Client: My nanobody covers a patch of strands and neighbouring loops on a cupin domain protein from Lentisphaerota.

The target is: MLKKSTESRLEVRNNVRGGSGDAAFHHIWSKGTELNPNMRLCARIVLEPGCSIGYHIHEKEDEIYYILSGTAETGDNGEVRVLHPGDSTLTRSGEGHSILCKGPEKLEILAVIVAYS

The starting binder, numbered sequentially along its chain, is: QVQLVESVGGLVQPGDSLRLSCAASGPNFGRYTIAWFRQVPGKEREFVSHIDYNGKTNYADSVEGRFTISRDSAKRTVYLQMNTLAPEDTAAYYCAAVYLGTGINVEEKYYHSWGQGTLVTVSS

The two are predicted to dock like this:
Amino acid sequence: MLKKSTESRLEVRNNVRGGSGDAAFHHIWSKGTELNPNMRLCARIVLEPGCSIGYHIHEKEDEIYYILSGTAETGDNGEVRVLHPGDSTLTRSGEGHSILCKGPEKLEILAVIVAYS
Amino acid sequence: QVQLVESVGGLVQPGDSLRLSCAASGPNFGRYTIAWFRQVPGKEREFVSHIDYNGKTNYADSVEGRFTISRDSAKRTVYLQMNTLAPEDTAAYYCAAVYLGTGINVEEKYYHSWGQGTLVTVSS
């Protein structure tokens, strides 16, 4: 299957995990229709400066963030990091994370969630 | 990592007020949600209040209207003003922090940095 970047399904979510502002989810492949059931997310997420995904804990799944453009601040199991394009995080079951667009440019991340079973 | 130190608590009478402070050291203070929890011996820690990094506040039902949480960014300190204290408020009070925490983070499992705790006793 092939998808052009203009064919991604857009979902704008406000206050994701209690975070600030909106997160624009450009679903590269959609859960429930295109993806294997264990792949719960495969999206390019866009955050404007100061917008965030709030701190949350994953259960029986992994989440990867890969920085495509812009600058992120992440809380990763209590560790604060600044991330640049090409950097990534892996959050496993029982672990938590958050992410903030530091600015001044928007933050674009590739987000993938894979369930354990 | 942020480090947290609570002020000395105290012994007070029912109806009295007391103000606790939580001093933070380390980088990124302005990005932390700071919370107060309390623990009666033999019970689990319970959420009291937090102030998130955007300045939004949240309170447990048992303290709403009596307790006020606030932040002084210049002093890197979070305060808990406790008014109309009652014997059931007797506990060890702990401050705690989580990076980019929000209103959903009302359980101790979300918090990674903890103070040593300070005892507040309201006599009967």
């Amino acid at each position: 299957m092939l998808k052009k970047s203009t064919e991604s399904r857009l979902e704008v979510r406000n206050n994701v995990r209690g975070g600030s502002g909106d997160a624009a989810f450009h679903h590269i492949w959609s859960k429930g229709t295109e993806l294997n059931p264990n792949m719960r997310l495969c999206a390019r997420i866009v955050l404007e400066p100061g917008c965030s995904i709030g701190y949350h804990i994953h259960e029986k799944e992994d989440e990867i963030y890969y920085i495509l453009s812009g600058t992120a601040e992440t809380g990763d199991n209590g560790e604060v990091r600044v991330l640049h394009p090409g950097d990534s995080t892996l959050t496993r079951s029982g672990e938590g994370h958050s992410i903030l667009c530091k600015g001044p440019e928007k933050l674009e991340i590739l987000a993938v969630i894979v369930a354990y079973s | 990592q942020v480090q947290l130190v609570e002020s000395v608590g105290g012994l007070v009478q029912p109806g009295d007020s007391l103000r606790l402070s939580c001093a933070a050291s380390g980088p990124n203070f302005g990005r932390y949600t700071i919370a107060w929890f309390r623990q009666v011996p033999g019970k689990e820690r319970e959420f009291v209040s937090h102030i998130d990094y955007n300045g939004k506040t949240n309170y447990a039902d048992s303290v709403e209207g009596r307790f006020t949480i606030s932040r002084d960014s210049a002093k890197r300190t979070v305060y808990l003003q406790m008014n109309t204290l009652a014997p059931e408020d007797t506990a060890a009070y702990y401050c705690a922090a989580v990076y980019l925490g929000t209103g959903i983070n009302v359980e101790e499992k979300y918090y990674h940095s903890w103070g040593q705790g300070t005892l507040v006793t309201v006599s009967s």

Consultant: CDR3 makes most of the contacts, helped by CDR1 and CDR2. Every structure and outcome here is computed, not measured.

Client: What's the binding verdict on Tyr99Phe, in CDR3?

Consultant: Favorable: stronger predicted binding, so it carries forward. The hydrogen bond to target Glu73 goes, but the ring still packs against Glu73, Thr74, Gly75 and Val80, and the backbone still bonds to Ser98. Binder Asn105 gains packing on target Tyr55. The hydroxyl seems dispensable.

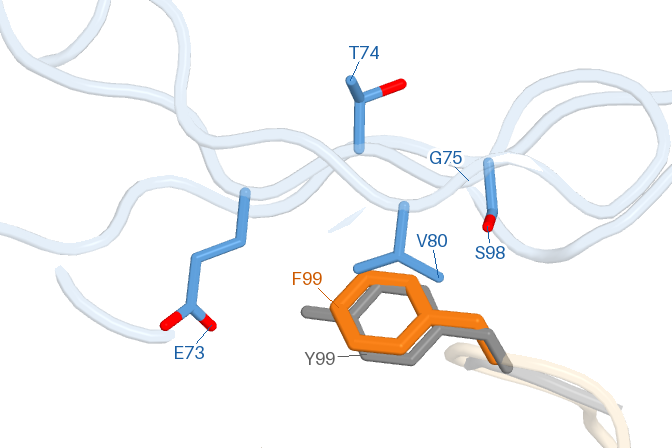
Tyr99Phe beside target Glu73, Val80 and Ser98, with the old side chain gray, the new orange and target residues blue. Throughout, dashed lines are the polar contacts of just the one model drawn; the text goes by what most predictions agree on, which may be fewer bonds.

Client: Would Phe99Tyr with Gly101Leu, both in CDR3, beat the best design so far?

Consultant: Probably not; it is predicted to fall short. Tyr99 regains target Glu73's hydrogen bond but loses Ser98's, while Leu101 packs on target Tyr55, which glycine only grazes. Binder Thr102 trades packing for hydrogen bonds at target Gly18, and CDR2 loses one bond each to Ser20 and Ser52.

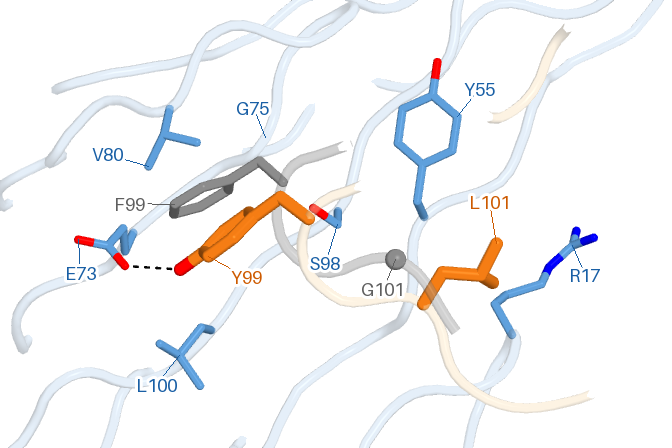
Phe99Tyr and Gly101Leu near target Tyr55, Glu73 and Ser98.

Client: Rate Leu100Val in CDR3: helps, hurts or neutral?

Consultant: It hurts badly in the prediction, leaving no reliable pose. The leucine bonds backbone to backbone with target Tyr55 and packs against the target's Ser98, Ile99 and Leu100. Shorter, branched valine may fit poorly in this version of the loop.

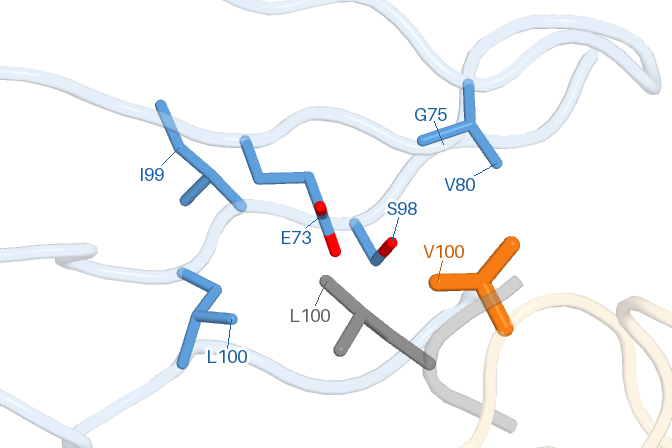
Leu100Val near target Ser98, Ile99 and Leu100.

Client: Does Arg31Ser in CDR1, with Asn105His in CDR3, bring stronger binding?

Consultant: No, predicted binding weakens sharply. Ser31 loses arginine's salt bridge to target Glu73 and most contact with target Leu100. His105 keeps asparagine's contacts with target Tyr55, but binder Lys109 leaves target Ile57. Neither mutation can be blamed alone.

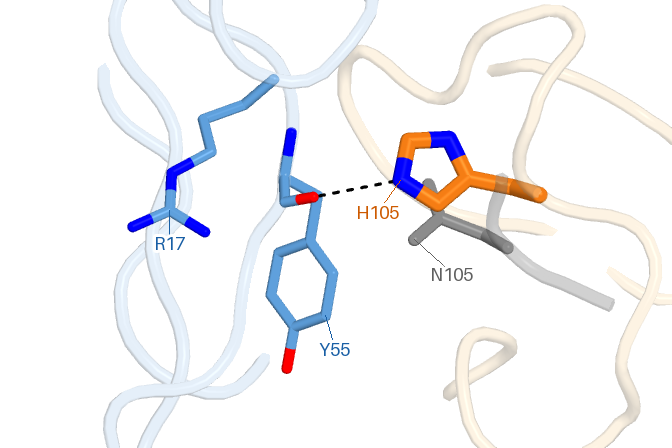
Asn105His near target Arg17 and Tyr55.

Client: Would Thr102Asp with Ile104Val, in CDR3, strengthen the grip?

Consultant: No, the modelled grip weakens. Asp102 still touches target Gly18 but loses threonine's bond to the Arg17 backbone, and smaller Val104 stops packing on Arg17. Binder Asn28 replaces Arg31 as target Glu73's partner, and binder Asn105 leaves Tyr55, suggesting a wider shift.

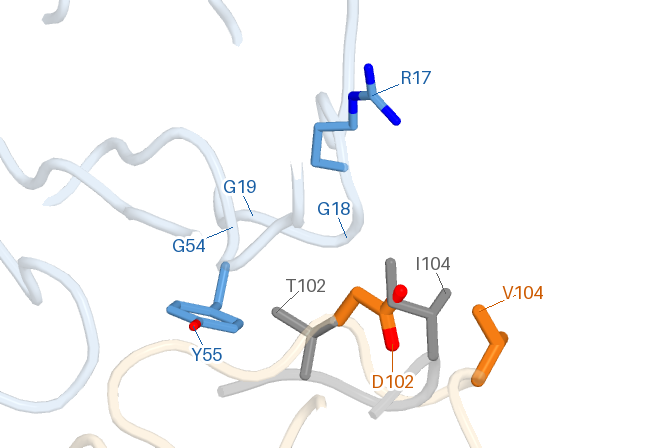
Thr102Asp and Ile104Val near target Arg17 and Gly18.

Client: What's the verdict on Tyr32Ile in CDR1, Tyr53Ala in CDR2 and Phe99Gln?

Consultant: Very unfavorable: much weaker predicted binding, with no credible placement. Tyr32 only brushes target Val80, but Tyr53 bonds to target Ser20 and Ser52, and Phe99 covers the Glu73 patch. Removing three aromatic rings together may strip too much surface.

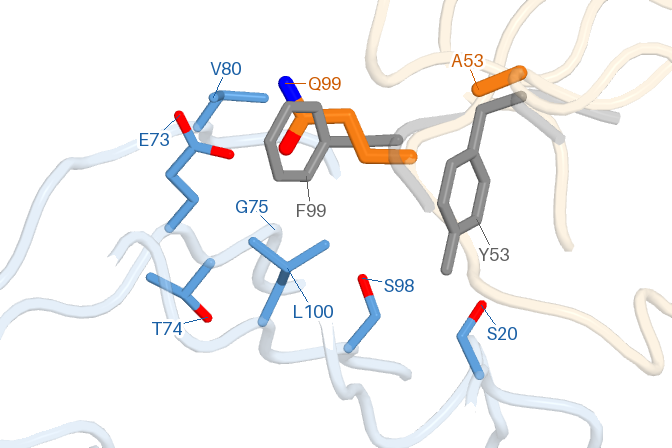
Phe99Gln and Tyr53Ala laid onto the earlier pose, near target Ser20, Glu73 and Val80.

Client: If Tyr110Phe, in CDR3, were built, would it beat the best design so far?

Consultant: Probably not; it is expected to fall far short. Tyrosine packs on target Tyr55 and Ile57, whereas phenylalanine finds no stable contact, and binder Asn105 stops packing on Tyr55. The contacts don't explain why one hydroxyl matters so much.

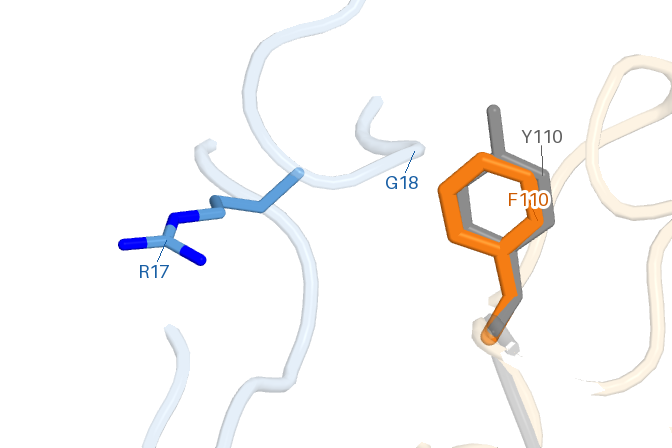
Tyr110Phe with the old binder laid onto the new pose, near target Arg17 and Gly18.

Client: How do you rate Asn54Asp in CDR2, with Leu100Ser and Tyr110Trp?

Consultant: They hurt greatly in the model, and the pose becomes uncertain. The original residues hold target Ser20, the Ser98 strand and the Tyr55–Ile57 surface, respectively. Added charge, lost hydrophobic packing or a bulkier ring could each contribute.

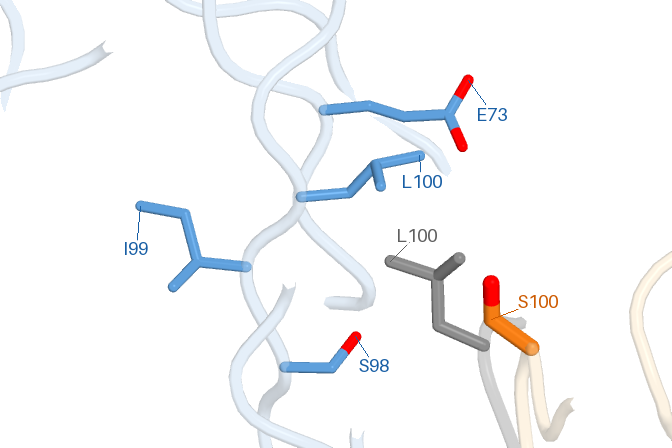
Leu100Ser near target Ser98, Ile99 and Leu100.

Client: Does Thr102Gly with Tyr110Phe bring stronger binding?

Consultant: Yes, stronger binding is predicted, and both carry forward. Gly102 gives up the bond to target Arg17 and barely meets Gly18, and binder Asn105 loses its Tyr55 packing. Yet Phe110 now packs on target Tyr55 and Ile57, as tyrosine does. Since Phe110 alone fares badly, glycine's flexibility may let the loop settle.

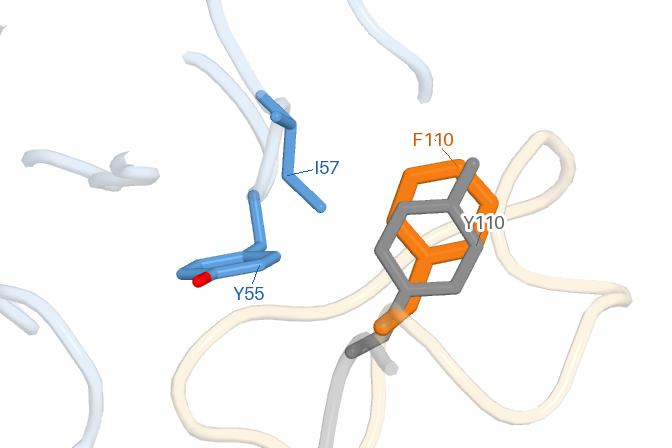
Tyr110Phe beside target Tyr55 and Ile57.

Client: Would Tyr53Gln strengthen the grip?

Consultant: No, predicted binding stays roughly where it is, so tyrosine remains. Glutamine just grazes target Ser20, losing the hydrogen bonds to Ser20 and Ser52 and the packing on target Leu100. Those contacts apparently add little.

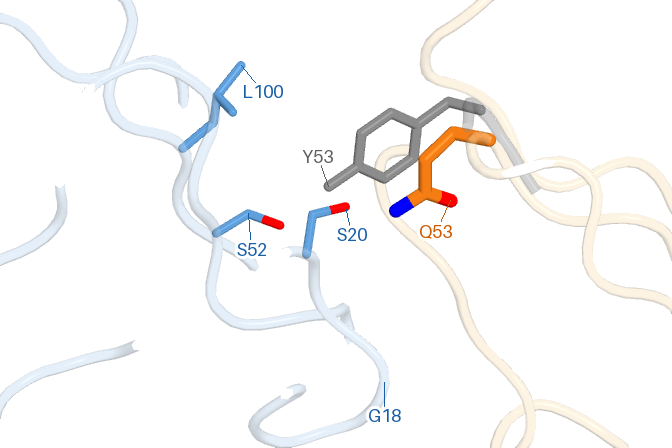
Tyr53Gln near target Ser20, Ser52 and Leu100.

Client: What's the verdict on Asn54Gln, Gly102Leu and, in CDR3, His112Gln?

Consultant: Strongly unfavorable in the prediction, with no trustworthy pose. Asn54 bonds to target Ser20, Gly102 lies by Gly18, and His112 bonds to Tyr55 while packing on it, Asn77 and Gly78. Losing histidine's ring or crowding the loop could be responsible.

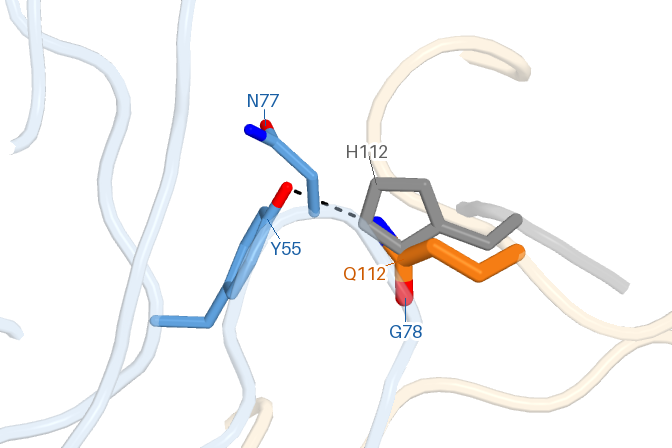
His112Gln near target Tyr55, Asn77 and Gly78.

Client: Would Leu100Val beat the best design so far, now that it carries Gly102 and Phe110?

Consultant: Probably not; it is again predicted to fall far short, without a dependable pose. Leucine still holds target Tyr55 and the Ser98 strand, and those two mutations seem insufficient to accommodate valine.

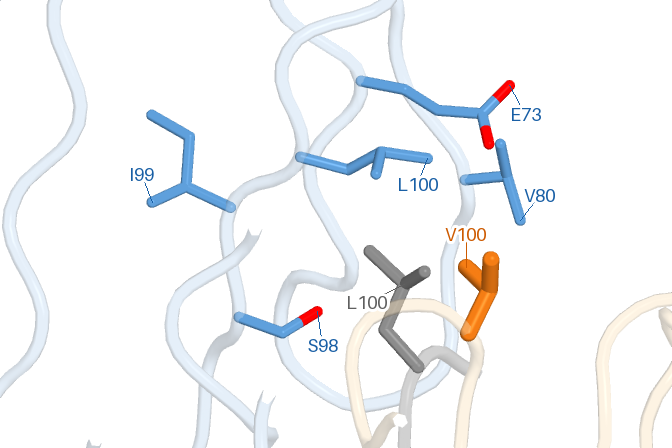
Leu100Val near target Glu73, Ser98 and Leu100.

Client: Does Gly101Pro help, hurt or do nothing?

Consultant: It hurts severely in the model, which finds no convincing complex. Glycine only skims target Gly18 and Tyr55, so the likelier cause is proline restricting the backbone beside binder Leu100.

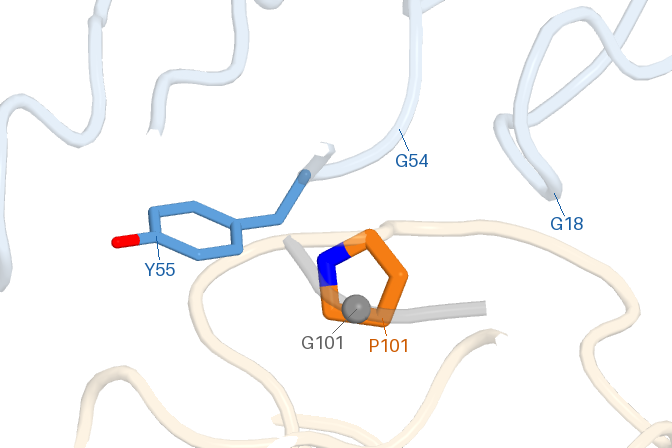
Gly101Pro near target Gly18, Gly54 and Tyr55.

Client: Do Tyr53Gly, Phe99Leu and Asn105Phe together bring stronger binding?

Consultant: No, predicted binding weakens greatly, and placement is unreliable. The mutations remove the side chain bonding to target Ser20 and Ser52, the ring against Gly75 and Val80, and the amide bonding to Tyr55's backbone. Their effects can't be separated.

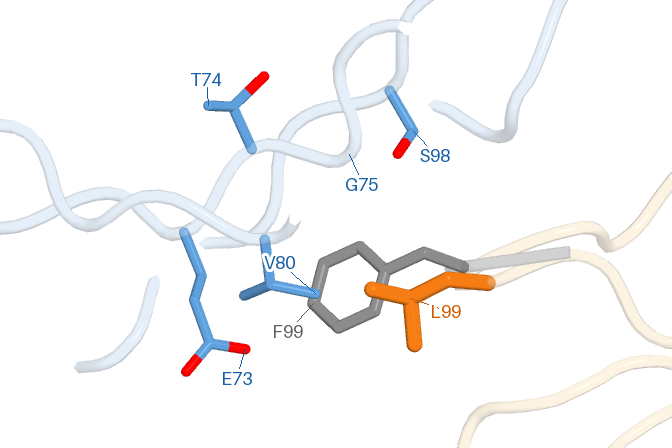
Phe99Leu near target Glu73, Gly75 and Val80.

Client: Would Gly102Lys strengthen the grip?

Consultant: No, the computed grip is far weaker, with no settled pose. Glycine sits lightly against target Gly18. A long, positive side chain may crowd that loop or be repelled by target Arg17.

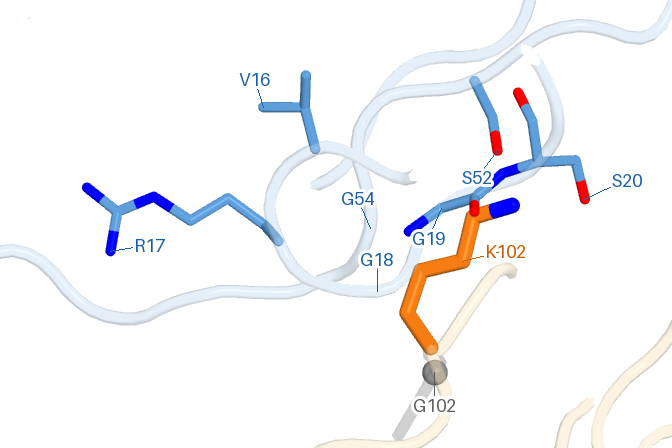
Gly102Lys laid onto the earlier pose, near target Arg17 and Gly18.

Client: What's the verdict on Lys109Leu with Phe110Lys, in CDR3?

Consultant: Very unfavorable: much weaker predicted binding and no clear pose. Both original residues pack on target Ile57, and Phe110 also meets Tyr55. A charge probably suits that hydrophobic surface less than a ring, though Leu109 may share the blame.

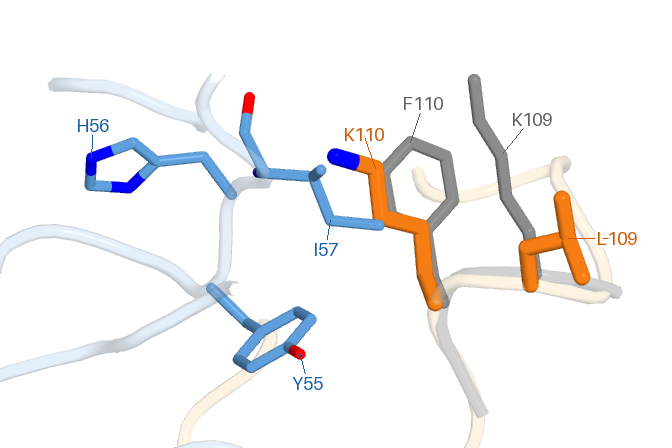
Lys109Leu and Phe110Lys laid onto the earlier pose, near target Tyr55 and Ile57.

Client: Would Arg31Leu, Leu100Val and, in CDR3, Gly103Ser beat the best design so far?

Consultant: Most likely yes, by the prediction, and all three are kept. Leu31 gives up the salt bridge to target Glu73 but still packs on target Leu100. Val100 keeps leucine's contacts except target Ile99. Ser103 forms a backbone-to-backbone bond with target Gly18, which glycine only brushes. Valine evidently depends on one or both companions.

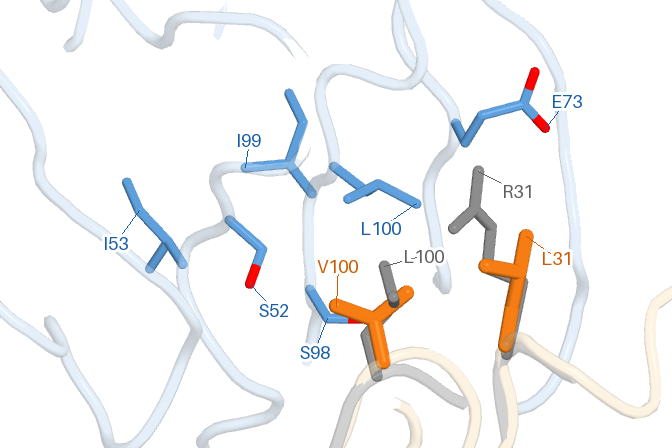
Leu100Val and Arg31Leu near target Glu73, Ser98 and Leu100.

Client: Which design is best overall?

Consultant: That one, with Arg31Leu, Tyr99Phe, Leu100Val, Thr102Gly, Gly103Ser and Tyr110Phe. It has a confidently modelled interface and is predicted to bind far better than the start.

Its sequence is: QVQLVESVGGLVQPGDSLRLSCAASGPNFGLYTIAWFRQVPGKEREFVSHIDYNGKTNYADSVEGRFTISRDSAKRTVYLQMNTLAPEDTAAYYCAAVFVGGSINVEEKFYHSWGQGTLVTVSS

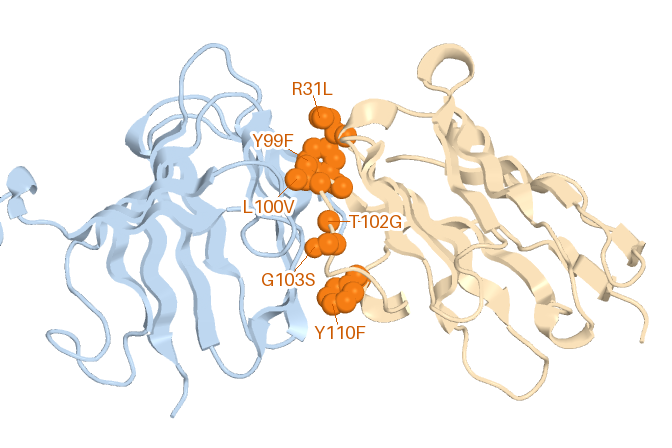
The final complex, with the target pale blue, the binder pale orange and side chains differing from the start as orange spheres.

Client: What does this target want from a binder?

Consultant: The predictions favor hydrophobic packing and backbone hydrogen bonds from CDR3. Binder position 99 suits phenylalanine, against the target's Glu73 to Gly75 and Val80. Position 100 suits leucine, or valine alongside Leu31 and Ser103. Position 110 suits an aromatic ring on target Tyr55 and Ile57, with phenylalanine favored only in designs carrying Gly102. Binder Asn105 and His112 hydrogen-bond to target Tyr55, while Ser103 and Ile104 hold the Arg17–Gly18 loop, though none is tested alone.

Side-chain bonds to target Glu73 and those from binder Tyr53 appear expendable. The predictions favor glycine at binder positions 101 and 102, and argue against proline at 101, long side chains at 102, and either Val100 or Phe110 without its accompanying mutations.